Engineer: The target is a restriction endonuclease type IV Mrr domain-containing protein from Hyphomicrobiales: MPQEVVRRWGLDARASFRLIGEQIDGSFEHRGTVYLIEAKWTNARTDAASLRSFQEKAGDGFEGTRGLFVSYSGFTVEGLHAFNAKRVILMDGMDVFHALWRRISLDEVIAAKFRRGTEERRPLIQVSELFPQ

The starting nanobody, numbered sequentially along its chain, is: QVQLQESGGGLVQAGGSLRLSCAGSGRSLSDYDVAWFRQAPGKEREFVSSIYVIGGLIVYRDSVKGRFTIARDNAANAVYLQMNSLKPEDTAVYYCAAQRGDSPDTYWGQGTQVTVSS

Predicted complex (target, then binder):
């Protein structure tokens, strides 16, 4: 995840993270809830194994810990079909574009994705649908 | 205010290439996030690609990844969209749009027609 996304979402002021090449691992707080964040800014789709590993980390966290997984190139069909974590939000490169271009804060994206994702059981409900315009 | 003019559209056979240009005037595009959109008849305008001011962040819609390349040329005050391996479904009017990070205003060009024949 590029440093500009980190700064526009204020993660540099409120998050602890490590930048390893085109990947970010870290955590931040949103409304009293701790989120683990993992971001992959590569041309490869994120597969089921990577998602399971992240789900386990979020599940091992402190009571009520959630996750945010950002994959620039999105996710494999098998990864999405196998994905069932209720505490993890998924984002792809299109979600990042819409949030930045439309000036939608990370907090707004998180709130909308959890609400609609839970109601509709859609692990990758997109920002463009959540915020039509 | 920045004014935008697209060029480089035309008729091309499937598998061919085109290079679109988004030329800015009035202001330097170096201060603007720039995106390409396209709109086919009877369809909603859709995002194609964007390039951001800081860090050169680039985003592509999934269906064009690996075929299209966006680039900024500040010396020419322009943003380009190199379109390779064109398909009939890429047929649309292509628009560039520009935003400054500190303003809600979006500036649009007038569009350039791209037609891909089979």

Analyst: Every structure and change in binding here is computed, not measured.

Engineer: True or false: I54→L with G55→D in CDR2 would outperform the starting design.

Analyst: False, the two are predicted to tie. The binder's position 54 trades the target's R7 for its E4 and R8, while the new aspartate only grazes E4. The binder's L57 also loses the target's P2. The starting design remains the parent, the best so far, on which each step builds.

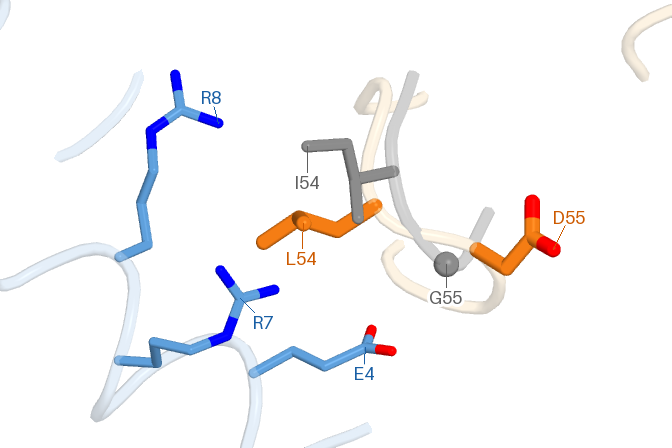
I54→L and G55→D near the target's E4, R7 and R8, with old side chains gray, new ones orange and target residues blue. Here and below, any dashes link polar atoms that lie close in one sampled model; a bond that most other predictions lack is treated as absent in the text.

Engineer: Is the binder improved by A98→Y in CDR3?

Analyst: It appears not; predicted binding worsens. The alanine just brushes the target's W101, and the tyrosine variant cannot be placed reliably. A large ring may not fit there.

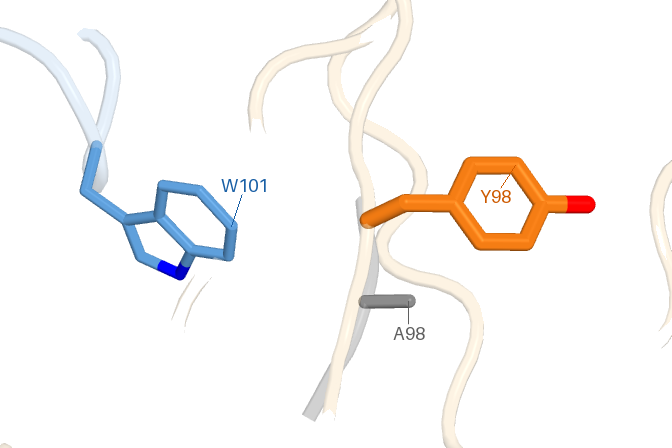
A98→Y beside the target's W101.

Engineer: Would D33→E in CDR1 with Q99→I in CDR3 strengthen the grip?

Analyst: No, the modelled grip weakens greatly. The parent's D33 forms a salt bridge with the target's R8, and its Q99 lies against the target's W101 and hydrogen-bonds to that residue's backbone. Glutamate changes the charge's reach and isoleucine's side chain cannot hydrogen-bond, so either could be responsible. No dependable pose emerges.

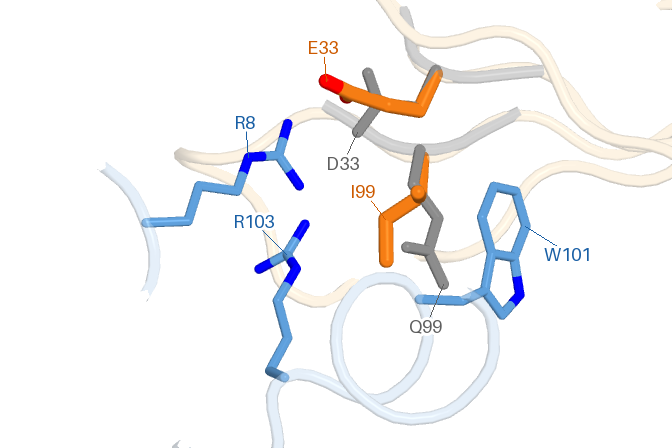
D33→E and Q99→I laid onto the parent's pose, near the target's R8, W101 and R103.

Engineer: Is the G55→L variant predicted to be the better binder?

Analyst: No, it is predicted comparable. The glycine has no lasting contact, whereas the leucine meets the target's V5 and hydrogen-bonds through its backbone to E4. The binder's L57 again loses the target's P2, perhaps offsetting the gain.

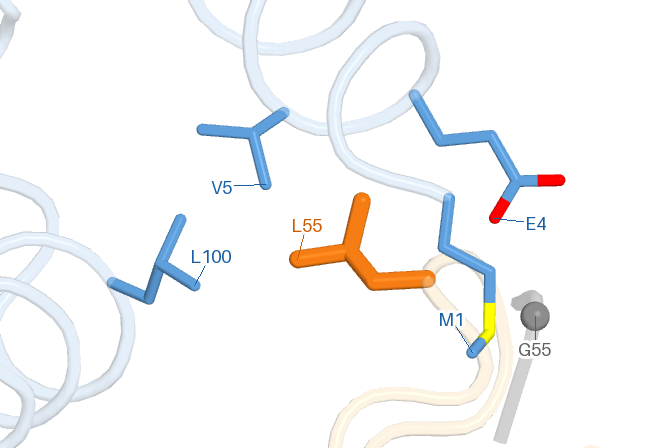
G55→L near the target's E4 and V5, with the old binder laid onto the new pose.

Engineer: With Y52→N in CDR2 and D102→G in CDR3, does it bind more tightly?

Analyst: No, far less tightly in the prediction, and its placement is uncertain. The parent's Y52 rests on the target's L100, while its D102 has no consistent partner. Asparagine gives up nonpolar surface and glycine may loosen the loop, but their effects cannot be separated.

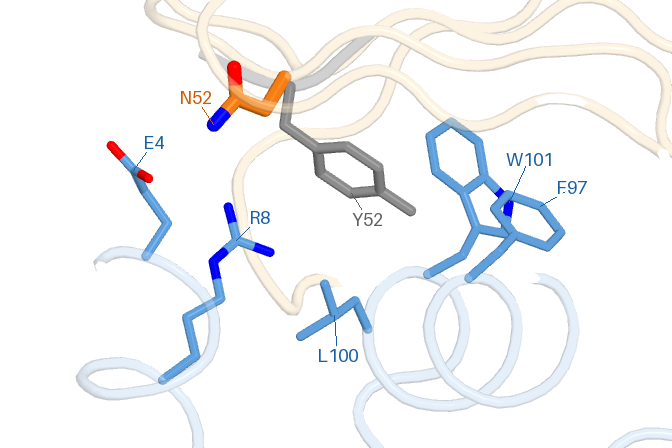
Y52→N laid onto the parent's pose, near the target's E4, R8 and L100.

Engineer: True or false: S50→F in CDR2 would outperform the parent.

Analyst: True, it is predicted to, and it becomes the parent. Serine touches only the target's F97, while phenylalanine reaches both F97 and W101, plausibly covering more of this aromatic patch. The binder's Y52 also gains the target's R8, although its L57 loses P2.

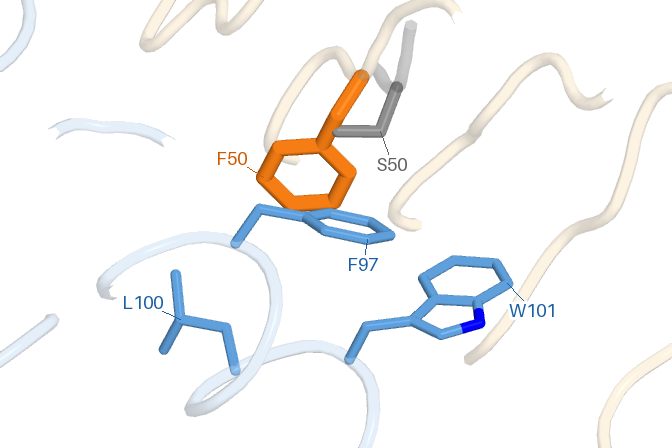
S50→F beside the target's F97, L100 and W101.

Engineer: Is the binder improved by L57→E in CDR2 with R100→W in CDR3?

Analyst: It appears not; computed binding worsens, with no trustworthy pose. The parent's L57 nestles against the target's W41 and Y72, a probably poor setting for a negative charge. Its R100 bonds to the target's R103 through the backbone, which tryptophan could still do in principle, but either replacement may contribute.

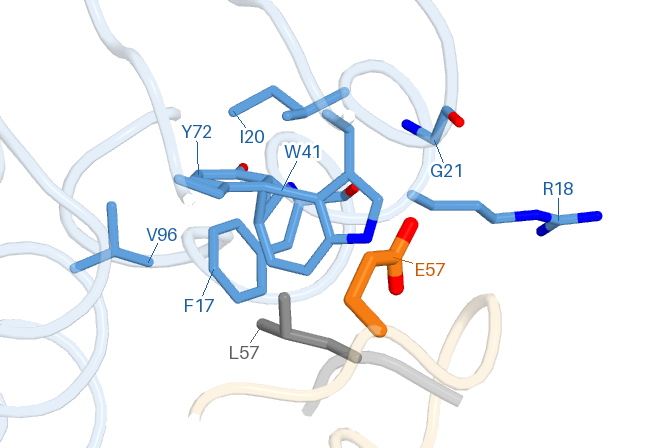
L57→E near the target's W41, Y72 and V96.

Engineer: Would F50→L strengthen the grip?

Analyst: No, the predicted grip is much weaker and the position on the target unclear. Leucine may match the target's F97 and W101 less well than a flat ring does. Size alone cannot explain it, since the smaller serine supports a pose in the starting design.

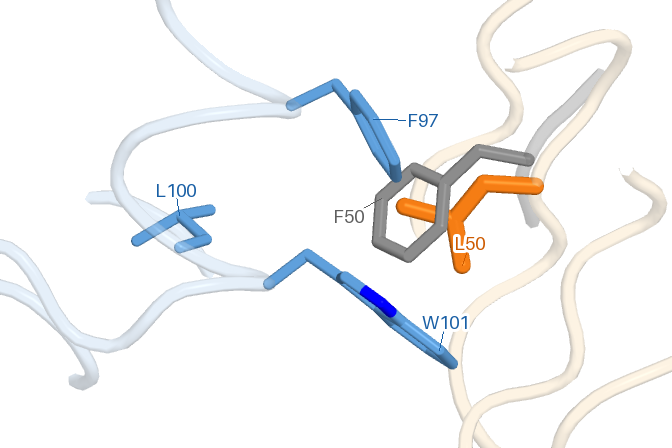
F50→L beside the target's F97 and W101.

Engineer: Is Y52→W with I54→V predicted to give the better binder?

Analyst: No, a comparable one. Tryptophan keeps the tyrosine's contacts with the target's V5, R8 and L100 and adds E4, but drops the hydrogen bond to R8. Valine gives up the isoleucine's faint touch on the target's M1 and E4. The parent stays.

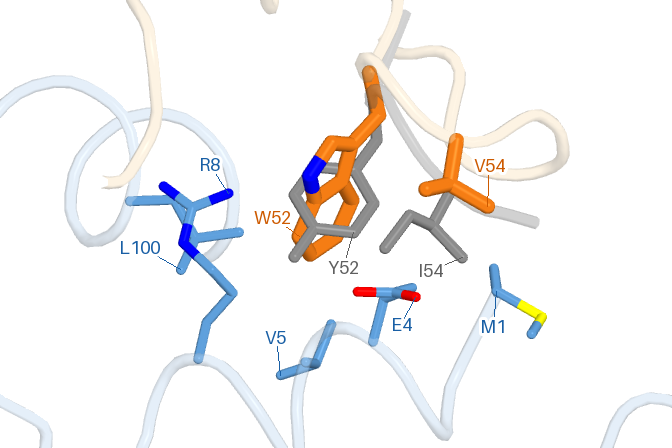
Y52→W and I54→V near the target's E4, V5, R8 and L100.

Engineer: Does A35→I in CDR1 with F50→M bind more tightly?

Analyst: No, it is expected to bind far less tightly, and has no settled pose. The parent's A35 and F50 both touch the target's W101. Isoleucine may crowd that ring and methionine removes an aromatic partner, but neither is tested alone.

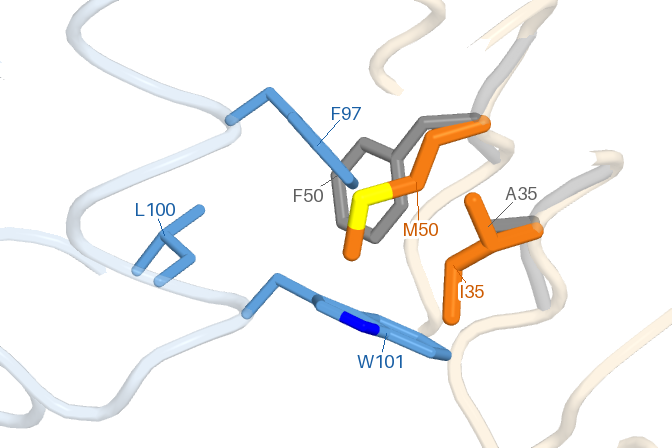
A35→I and F50→M laid onto the parent's pose, beside the target's F97 and W101.

Engineer: True or false: A35→S with F50→S would outperform the parent.

Analyst: False, it is predicted to underperform badly. Reverting position 50 gives up the ring against the target's F97 and W101. Yet the variant differs from the starting design only at 35, and unlike that design lacks a convincing pose. That suggests a hydroxyl is unwelcome where alanine meets W101.

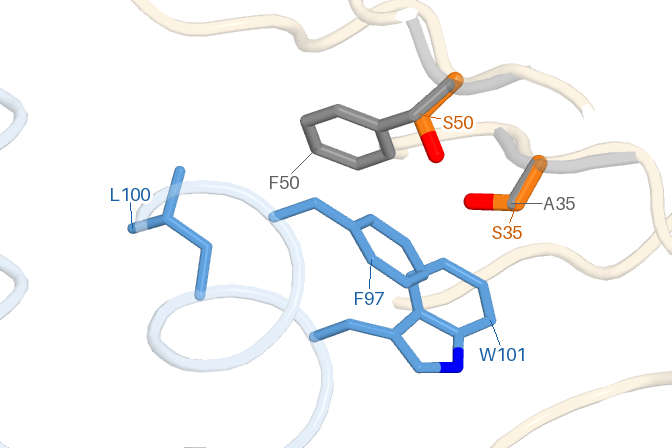
A35→S and F50→S laid onto the parent's pose, beside the target's F97 and W101.

Engineer: Is the binder improved by Y52→V?

Analyst: It appears so, by a large predicted margin, and this becomes the parent. Tyrosine touches the target's V5, R8 and L100 and hydrogen-bonds to R8, while valine touches only E4. The contacts do not explain the gain. A compact, nonpolar, branched side chain might let CDR2 settle better.

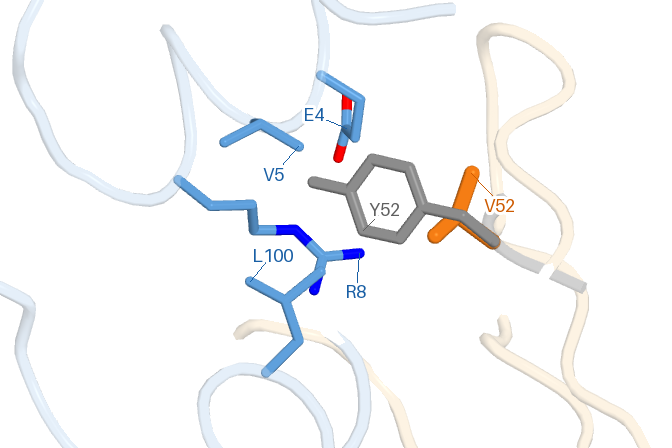
Y52→V near the target's E4, V5, R8 and L100.

Engineer: Would I54→S with G56→D, both in CDR2, strengthen the grip?

Analyst: Yes, modelled binding strengthens, and both carry forward. The old residues merely skim the target's E4 and M1. Now serine hydrogen-bonds to E4, aspartate bonds to the target's backbone at Q3 and E4, and the binder's L57 regains the target's P2. Exposed backbone amides at the start of a helix suit aspartate, which may outweigh its closeness to the negative E4. The credit belongs to the pair.

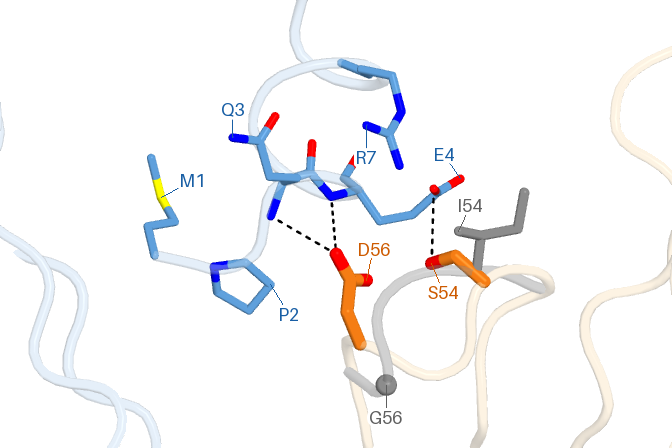
I54→S and G56→D near the target's P2, Q3 and E4.

Engineer: Is D56→R with L57→Y predicted to give the better binder?

Analyst: No, a far worse one. Arginine loses the aspartate's backbone bonds and hardly reaches the target's M1. Tyrosine keeps the target's W41 and trades P2 and V5 for M1, Y72, V96, L100 and a bond to the G93 backbone. Meanwhile the binder's S54 lets go of the target's E4, and its V59 and Y60 of Y72. The new contacts seem not to repay those losses.

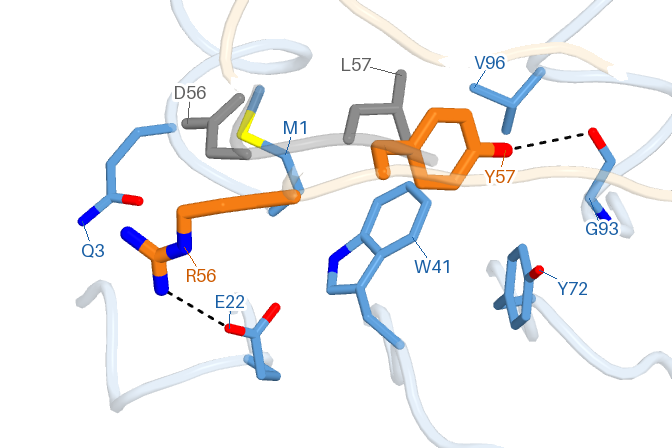
D56→R and L57→Y near the target's M1, Q3, W41, Y72 and G93.

Engineer: Does V53→T in CDR2 bind more tightly than the parent?

Analyst: No, about as tightly in the prediction. These similarly shaped side chains both only graze the target's E4 and R8. The binder's S54 loses its bond to E4 at no evident cost.

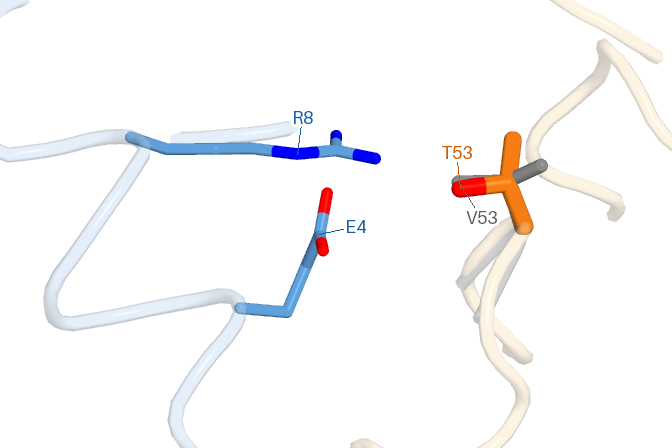
V53→T near the target's E4 and R8.

Engineer: True or false: S54→R with S103→Y in CDR3 would outperform the parent.

Analyst: False, they tie in the model. Arginine turns the hydrogen bond with the target's E4 into a salt bridge, but sits against the like-charged R7. The binder's D56 gains a salt bridge to that R7 and loses its bond to the target's Q3, so the changes may cancel. The binder's position 103 keeps its backbone bond to the target's R103.

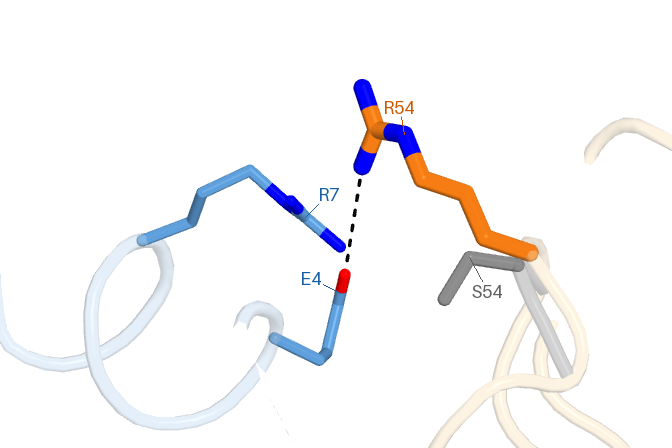
S54→R between the target's E4 and R7.

Engineer: Is the binder improved by S103→G?

Analyst: It appears not; predicted binding is about unchanged. The backbone bond to the target's R103 survives, as it does with tyrosine, so this side chain seems to matter little. The binder's Q99 adds a bond to R103 without clear benefit.

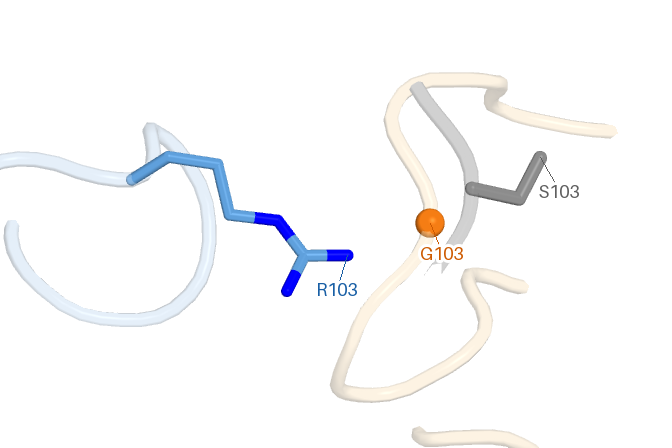
S103→G beside the target's R103.

Engineer: Would A35→M with L57→R strengthen the grip?

Analyst: No, the computed grip weakens sharply, leaving no credible pose. Methionine may crowd the target's W101, which alanine fits against, while arginine brings charge to where leucine meets the target's nonpolar P2, V5 and W41. Either could be the cause.

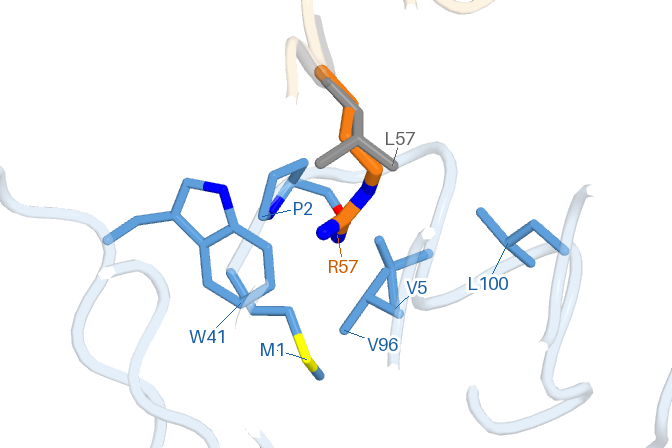
A35→M and L57→R laid onto the parent's pose, showing position 57 near the target's P2, V5 and W41.

Engineer: Which design comes out best overall?

Analyst: The one carrying S50→F, Y52→V, I54→S and G56→D, with a confidently modelled interface and far better predicted binding than the start: QVQLQESGGGLVQAGGSLRLSCAGSGRSLSDYDVAWFRQAPGKEREFVSFIVVSGDLIVYRDSVKGRFTIARDNAANAVYLQMNSLKPEDTAVYYCAAQRGDSPDTYWGQGTQVTVSS

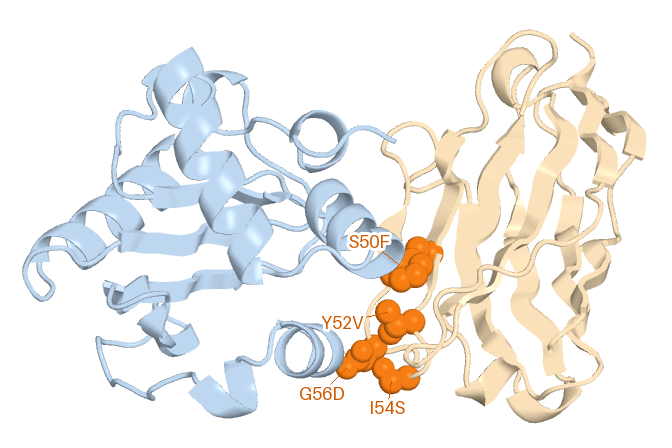
The final complex, target pale blue and binder pale orange, with side chains that differ from the start as orange spheres.

Engineer: What does this target want from a binder?

Analyst: The predictions favor nonpolar cover for the target's M94, F97 and W101, supplied by the binder's F37, F47 and F50, with small alanines at 35 and 97. Near the target's N-terminus, they favor a compact valine at binder position 52, the polar pair S54 and D56, and leucine at 57.

Around that core, the binder's D33 and D62 form salt bridges with the target's R8 and R45. Its Q99 bonds to the target's W101 backbone, its V59, Y60 and K65 meet Y72, and its CDR3 backbone holds R103. Binder positions 53, 54, 55 and 103 tolerate some variety.

The predictions argue against replacing the ring at 50, putting tyrosine at 98, or making 35 larger or polar. Charge or a ring at 57 also fares poorly, although that evidence, like that on enlarging 35, comes from paired replacements. Extra contacts alone do not ensure better predicted binding.